# Designing a minibinder for a Streptomyces bacteriocin

The target is a lactococcin 972 family bacteriocin from Streptomyces, or possibly one domain of it. Its binding site combines a hydrophobic helix, a tryptophan-bearing strand and nearby loops.

Target sequence: MALGKLVKKTCSVTAPVAAAAMLVVGLSTNAQAATGTLTWQGDYGTQWTWRNPPSGTCSNFGGNTVAFKPHNNTGETLTVYTEFGCSGSRTVIGPGFATYNWTAYYSFRY

Starting binder, 73 residues: EIEYEYELIDEYEKDGYRVEIYNERPVGETEPELFVVIRDLKADSYQSATIPNDAPSPVFFSRGGKTFPITRN

Here is the predicted structure of the unmutated complex.
């Protein structure tokens, strides 16, 4: 239903998500978030981004499937797990770091 | 620097989230890939993915205990 037209962007890459850094303020939420982005490669070469991912609780990676090479571009320490629900083996990834092997992770906690 | 064109092909709200589905095409290429954004309506948070054309359908996004199937139609 987008007003029937595509607006082309001819400058540097501006993903449609960048313009929505609009203020969501004043409403109390029960969730805390790590500030920044968590990125990873999913199945079939999918490339995932999660801005301000949940903190203080266990989350499955997006797609409810595998995550490879998570890159923790947040200010908080990330723990990633080899099974859903923060089970199995875990790996700690500090702020700004990533894994570079092909270990498959399925859940994380900040 | 790679330039991309985005065409919004679907959007809807469900369970406190807004889902936006785009065709994402590098300028000069003929075949787009899906680009999906799920925005949290109550927080400054979103999840997005570029989905290659050979990925199985549907692709699922999970937020807040909800599952959002994304299918190619």
């Amino acid at each position: 239903m987008a007003l029937g037209k595509l607006v082309k962007k001819t400058c540097s890459v501006t993903a449609p998500v960048a313009a929505a850094a609009m203020l969501v303020v004043g409403l109390s939420t029960n969730a805390q978030a790590a500030t920044g982005t968590l990125t990873w490669q999913g199945d079939y070469g999918t490339q995932w981004t999660w801005r301000n991912p949940p903190s203080g609780t266990c989350s499955n990676f997006g797609g409810n499937t595998v995550a490879f090479k998570p890159h923790n571009n947040t200010g908080e320490t990330l723990t990633v797990y080899t099974e859903f629900g923060c089970s199995g083996s875990r790996t700690v990834i500090g702020p700004g770091f990533a894994t570079y092997n092909w270990t498959a992770y399925y859940s994380f906690r900040y | 620097e790679i330039e991309y064109e985005y065409e919004l092909i679907d959007e809807y709200e469900k369970d406190g989230y807004r889902v936006e589905i785009y065709n994402e095409r590098p300028v000069g290429e003929t075949e787009p890939e899906l680009f999906v954004v799920i925005r949290d309506l109550k927080a400054d948070s979103y999840q997005s993915a570029t989905i290659p054309n050979d990925a199985p359908s549907p692709v699922f996004f999970s937020r807040g205990g909800k599952t959002f199937p994304i299918t190619r139609n």

The starting binder's fourth strand pairs with the target strand, which runs from T46 to R51. Its first three strands meet the target helix around P16 and V17, while its fifth reaches target W48, W50 and G63.

All structures and binding outcomes here are computed predictions, not measurements. Each design makes one change to the binder and is compared with the current lead, initially the starting sequence.

## Design 1

Is F to Q at position 60 beneficial, detrimental or neutral?

Prediction: Neutral. In the binder's fifth strand, F60 rests against target G63, whereas glutamine only grazes G63 and W48. Binder S62 gains contact with target N64, and binder A55 loses target Y44. The ring seems dispensable, but the change is not kept.

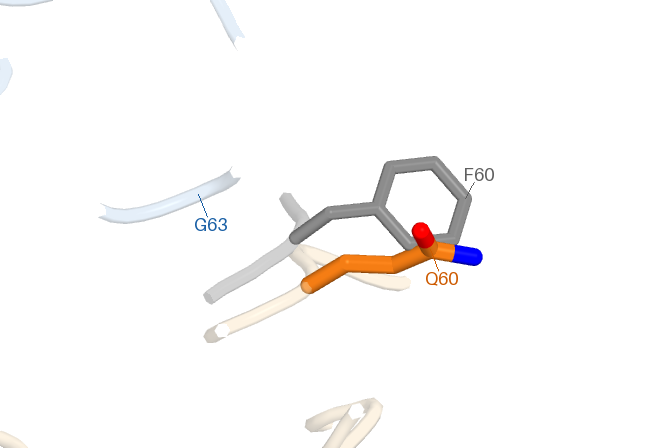
F to Q at position 60 near target G63, with the old side chain gray, the new one orange and target residues blue. The close-ups each come from a single predicted structure, whose polar contacts are dashed; the text goes by what most predictions agree on, which may be fewer bonds.

## Design 2

Should F to E at position 61 be a priority when choosing binders to make?

Prediction: No particular reason; binding is about the same. Binder F61 lies against target W48, while glutamate hydrogen-bonds to target N64 instead. The binder shifts, bringing its F60 onto W48 and its R63 off target W50. The new contacts may offset the losses. F61 stays.

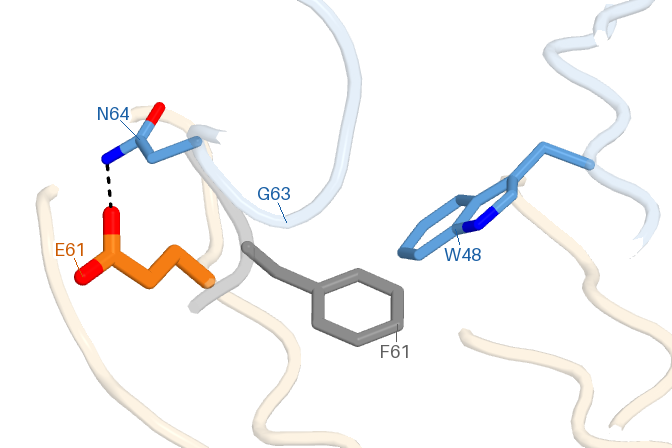
F to E at position 61, with target W48, G63 and N64.

## Design 3

Is R to G at position 63 worth synthesizing for tighter binding?

Prediction: Probably not; binding looks unchanged. Binder R63, in the fifth strand, leans on target W50. Glycine makes no lasting contact, and binder A55 also leaves target Y44. Arginine apparently offers little net benefit here, though it remains in the current lead.

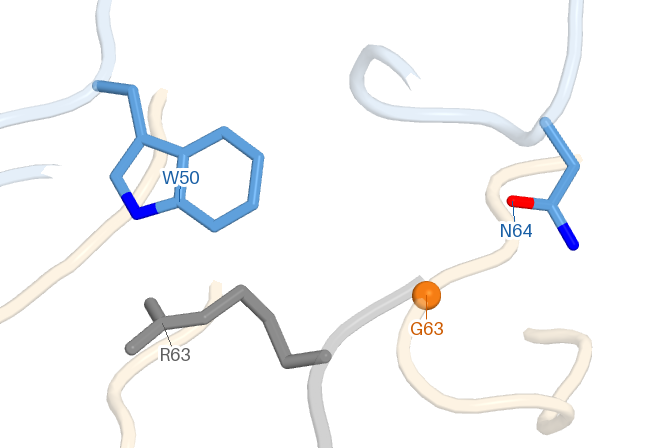
R to G at position 63, with target W50 and N64.

## Design 4

What does E to M at position 1 do to affinity?

Prediction: Nothing meaningful. Neither residue holds on to the target from the binder's N-terminus. Binder A55 again loses target Y44, suggesting that this contact is easily given up. E1 stays.

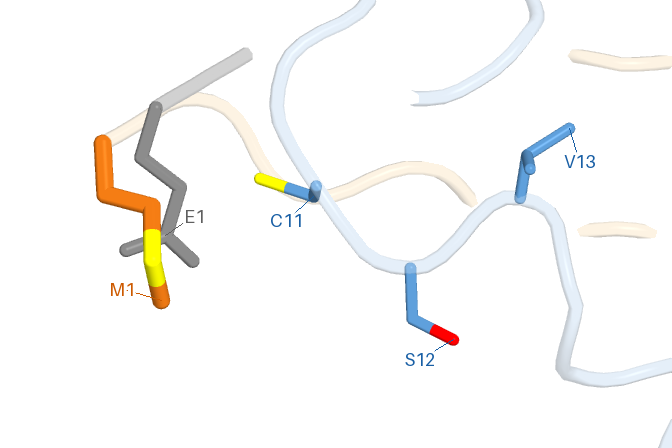
E to M at position 1, with target C11, S12 and V13.

## Design 5

Would Q to D at position 47 help or hurt the interaction?

Prediction: Hurt, badly. Binder Q47 sits in the pairing strand against target W48 and W50. With aspartate, no reliable binding arrangement emerges. A shorter, charged side chain probably fits poorly against these rings, and aspartate is also a weak strand former. Q47 stays.

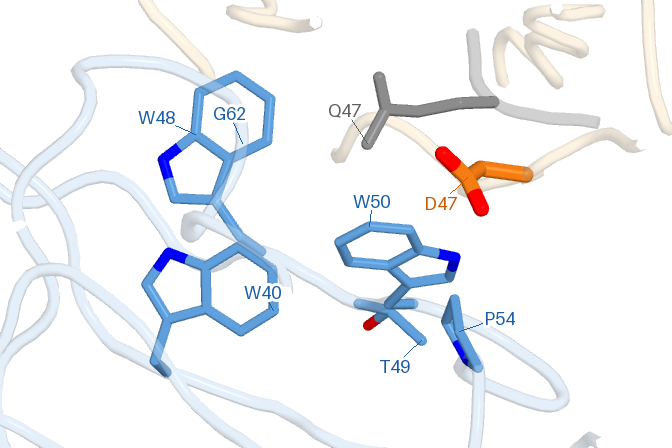
Q to D at position 47, with target residues including W48, T49 and W50.

## Design 6

If S to H at position 62 were the only difference from the current lead, would binding stay the same?

Prediction: No, it would increase. Binder S62, in the fifth strand, only skims target W50, G63 and N64. Histidine settles against target G62, although binder A55 loses target Y44. A flat ring may suit the exposed backbone of a glycine loop. This design becomes the current lead.

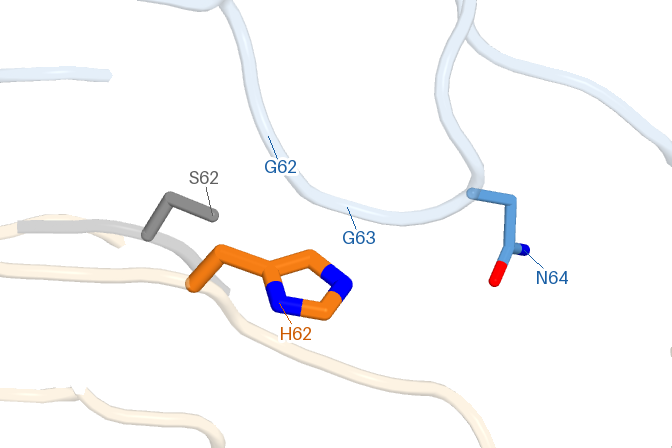
S to H at position 62, with target G62, G63 and N64.

## Design 7

Which label fits Y to Q at position 46: beneficial, detrimental or neutral?

Prediction: Strongly detrimental. Binder Y46 bridges the target's helix and strand, touching V17 and R51 while its backbone hydrogen-bonds to R51's backbone. Glutamine leaves the binder without a dependable placement. It could in principle make the same backbone bond, so the missing ring is the likelier cause. Y46 stays.

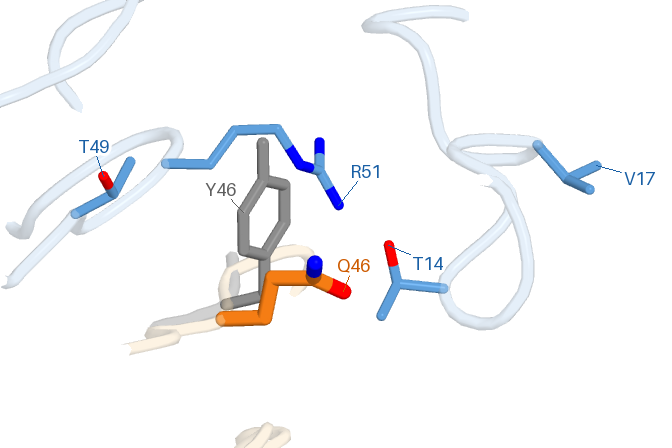
Y to Q at position 46, with target T14, V17, T49 and R51.

## Design 8

Does S to L at position 48 deserve priority for testing?

Prediction: No, deprioritize it; binding falls. Binder S48 pairs with target T49 through the backbone. Leucine keeps that bond and adds contact with T49 and helix residue A20, but the binder moves. Its Y6, Y22 and F35 all leave target P16, while Y6 finds A19, F35 finds A20 and binder I38 finds W48. The added bulk seems to push the binder into a poorer fit. S48 stays.

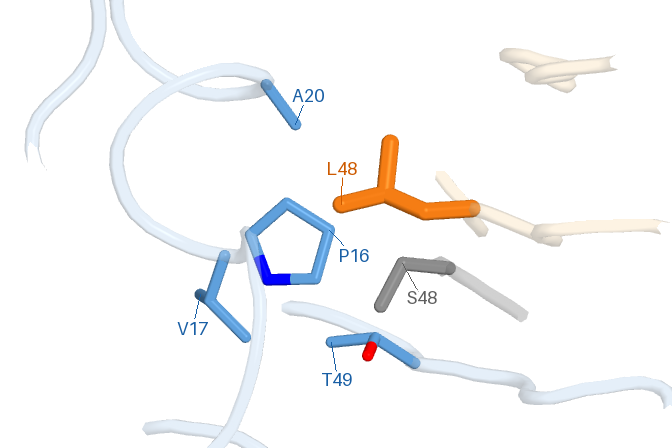
S to L at position 48, with target P16, V17, A20 and T49.

## Design 9

If the goal is tighter binding, is K to I at position 42 worth making?

Prediction: Probably not; binding hardly moves. From a binder loop, K42 just brushes target V24, and isoleucine makes no steady contact. The position seems too peripheral for a hydrophobic side chain to pay off. K42 stays.

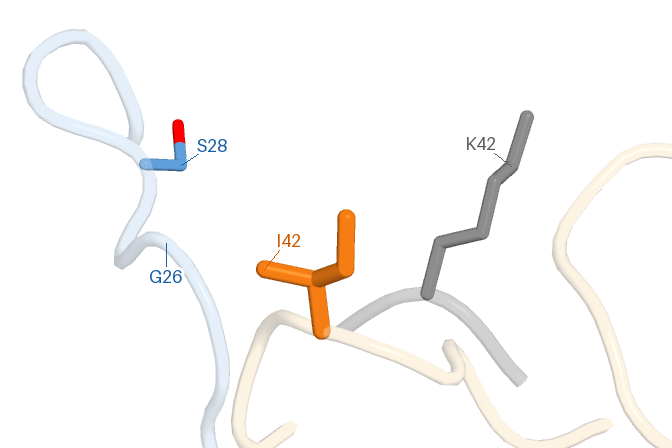
K to I at position 42, with target G26 and S28.

## Design 10

How does R to F at position 63 affect affinity?

Prediction: It raises it. Both side chains touch target W50, and elsewhere binder I51 loses target T46. Since glycine does about as well as arginine in Design 3, simply removing the charge is unlikely to explain the gain. More plausibly, an aromatic ring is a better partner for the tryptophan. F63 joins H62 in the current lead.

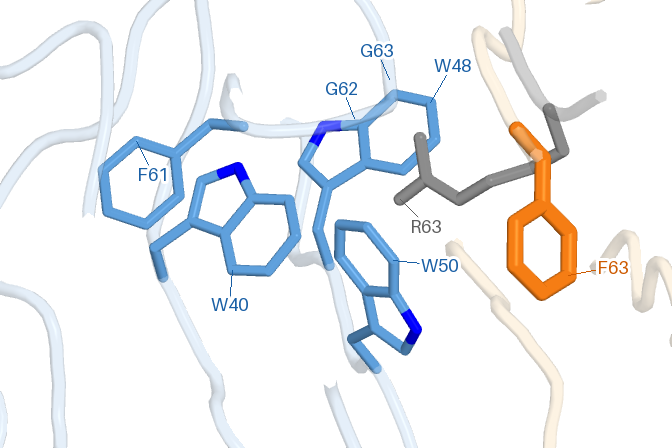
R to F at position 63, with target residues including W48, W50 and G62.

## Design 11

Does E to S at position 11 help or hurt?

Prediction: Neither, really. This position in the binder's first strand has no stable contact with the target as either residue, and losing its charge has no clear effect. E11 stays.

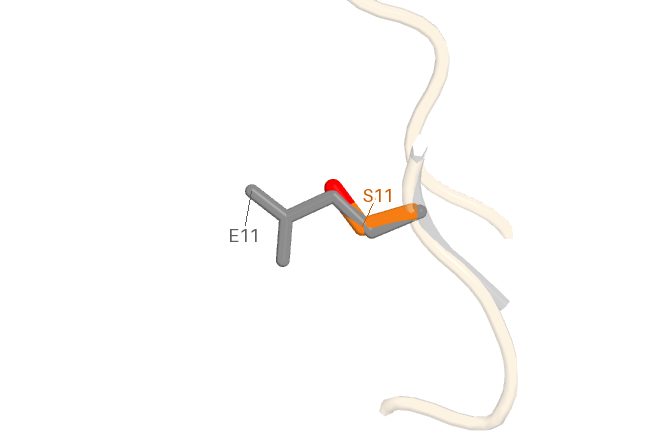
E to S at position 11, with the old binder overlaid on the new pose and no target residue near enough to draw.

## Design 12

With A to Q at position 49 as the only change, would binding hold steady?

Prediction: No, it would drop sharply. Binder A49, in the pairing strand, tucks its methyl group against target W48. With glutamine, the complex has no trustworthy arrangement. There is probably too little room for a long polar side chain. A49 stays.

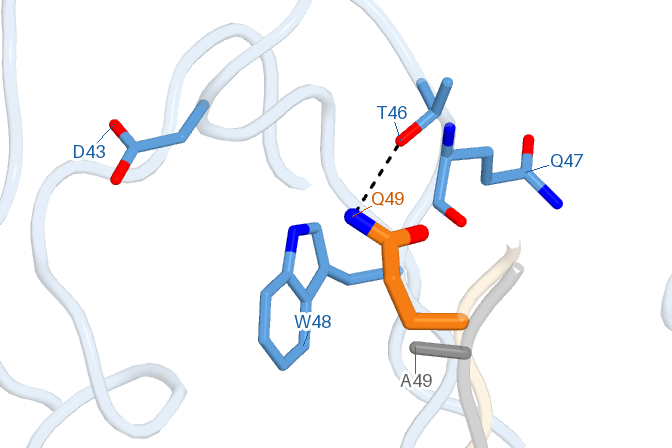
A to Q at position 49, with target D43, T46, Q47 and W48.

## Design 13

Would you call Y to P at position 46 beneficial, detrimental or neutral?

Prediction: Severely detrimental. The binder again has no convincing placement. Proline removes the aromatic side chain that meets target V17 and R51. It also lacks a backbone NH and distorts strands, so it probably disrupts pairing with R51 too. Y46 stays.

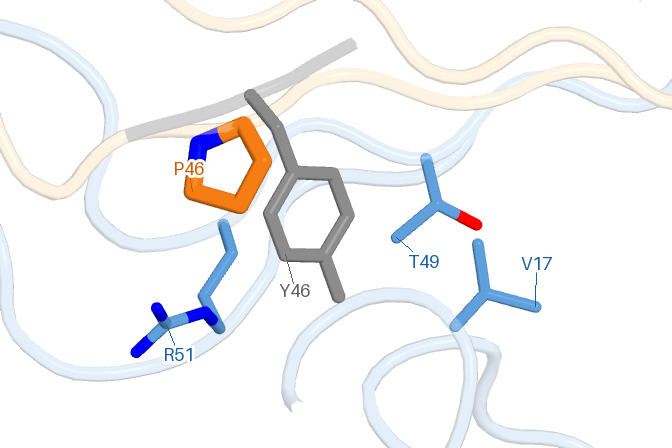
Y to P at position 46, with target V17, T49 and R51.

## Design 14

Should K to E at position 14 move up the list of binders to make?

Prediction: Yes, prioritize it; binding rises. Neither residue makes steady contact with the target from this spot in the binder's first strand, so contacts do not explain the gain. Reversing the charge might act through long-range electrostatics or the binder's own fold. E14 enters the current lead.

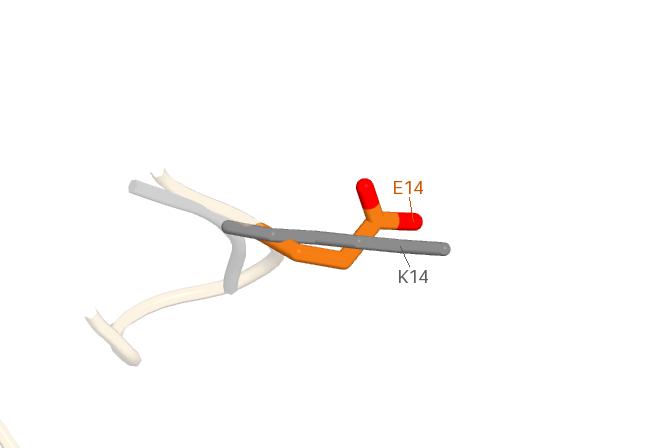
K to E at position 14, with no target residue close enough to show.

## Design 15

Is I to R at position 21 worth synthesizing to improve binding?

Prediction: Yes, likely worth it. This position in the binder's second strand has no lasting target contact before or after. However, binder R39 now reaches A20 on the target helix. Any benefit is probably indirect, and the link to R39 is uncertain. R21 is carried forward.

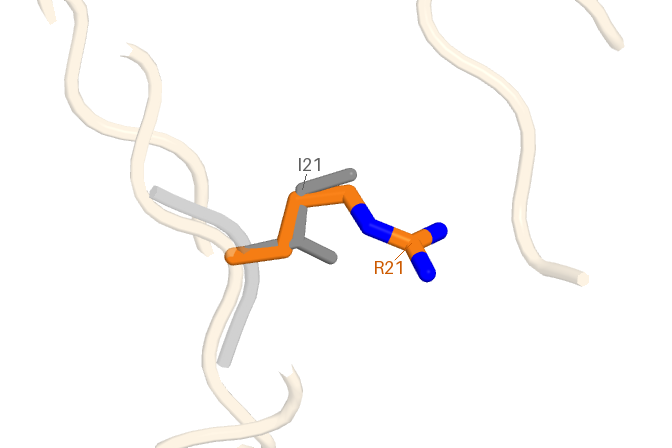
I to R at position 21, with no target residue within drawing range.

## Design 16

What happens to affinity with Y to M at position 46?

Prediction: It falls, though less drastically than with glutamine or proline. Methionine keeps the backbone bond to target R51 but loses tyrosine's packing against V17 and R51. Binder S45 gains hydrogen bonds to target W50 and N52, and binder F60 gains one to G63. Meanwhile, binder R39 leaves target A20, and binder H62 loses a backbone bond to G62. A flexible hydrophobic chain seems only a partial substitute for the ring. Y46 stays.

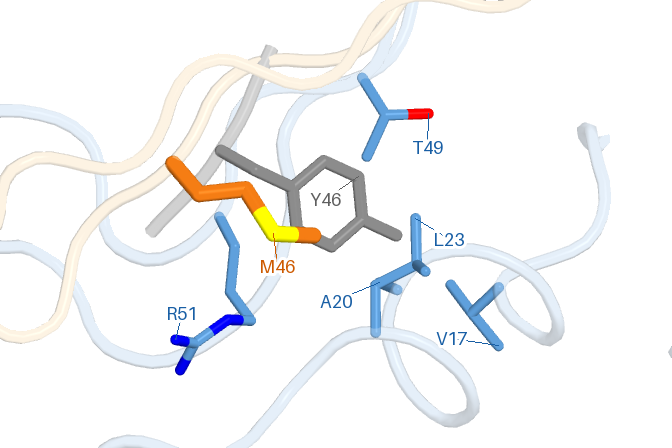
Y to M at position 46, with target residues including V17, A20 and R51.

## Design 17

Is the interaction helped or hurt by V to T at position 59?

Prediction: Neither. In the binder's fifth strand, valine and threonine both touch target W48, probably because their branched shapes are similar. The binder shifts, and its R39 and Y46 lose target A20 and V17 respectively, without a clear penalty. V59 stays.

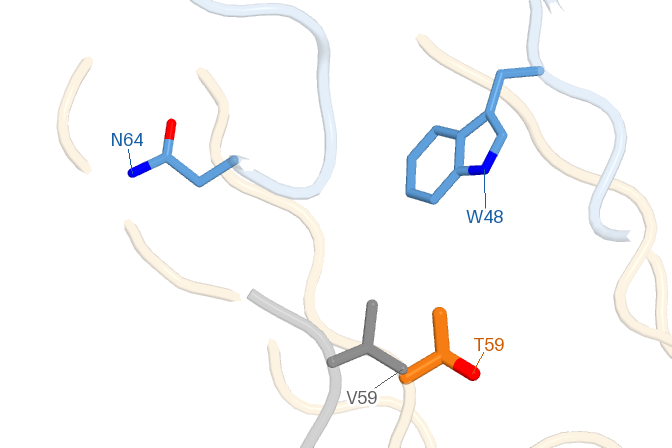
V to T at position 59, with target W48 and N64.

## What this target wants

The best overall is Design 15, which carries K to E at position 14, I to R at position 21, S to H at position 62 and R to F at position 63. Its interface is modelled with confidence, and it is predicted to bind far better than the starting binder.

Final sequence: EIEYEYELIDEYEEDGYRVERYNERPVGETEPELFVVIRDLKADSYQSATIPNDAPSPVFFHFGGKTFPITRN

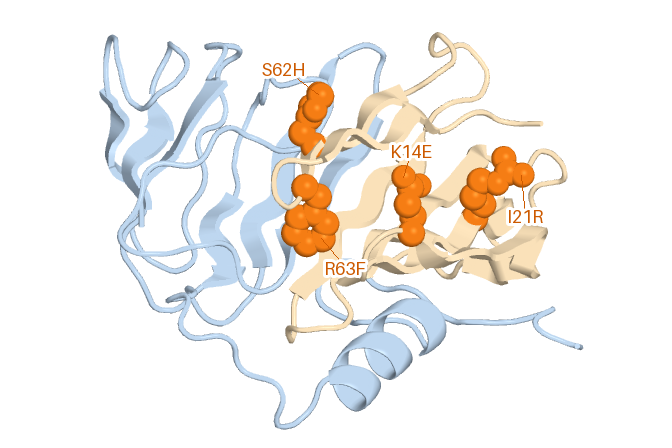
The final complex, with the target pale blue, the binder pale orange and side chains that differ from the start as orange spheres.

The predictions favor an intact fourth strand, with binder positions 46, 48 and 50 paired through the backbone to target R51, T49 and Q47. They favor aromatic Y46 against target V17 and R51, uncharged Q47 against W50, and small residues at binder positions 48 and 49. Binder D44's salt bridge to target R51, and the contacts of binder Y6, Y22 and F35 with the helix, appear in both the starting and final models, but these residues are not tested.

In the fifth strand, the predictions favor rings at binder positions 62 and 63: histidine against target G62 and phenylalanine against W50. Binder positions 59 to 61 each tolerate the polar replacement tried. Away from the interface, binder E14 and R21 are favored for unclear reasons.

The changes predicted to do harm all fall in the pairing strand: avoid replacing the tyrosine at position 46, putting aspartate at 47, or adding bulk at 48 or 49.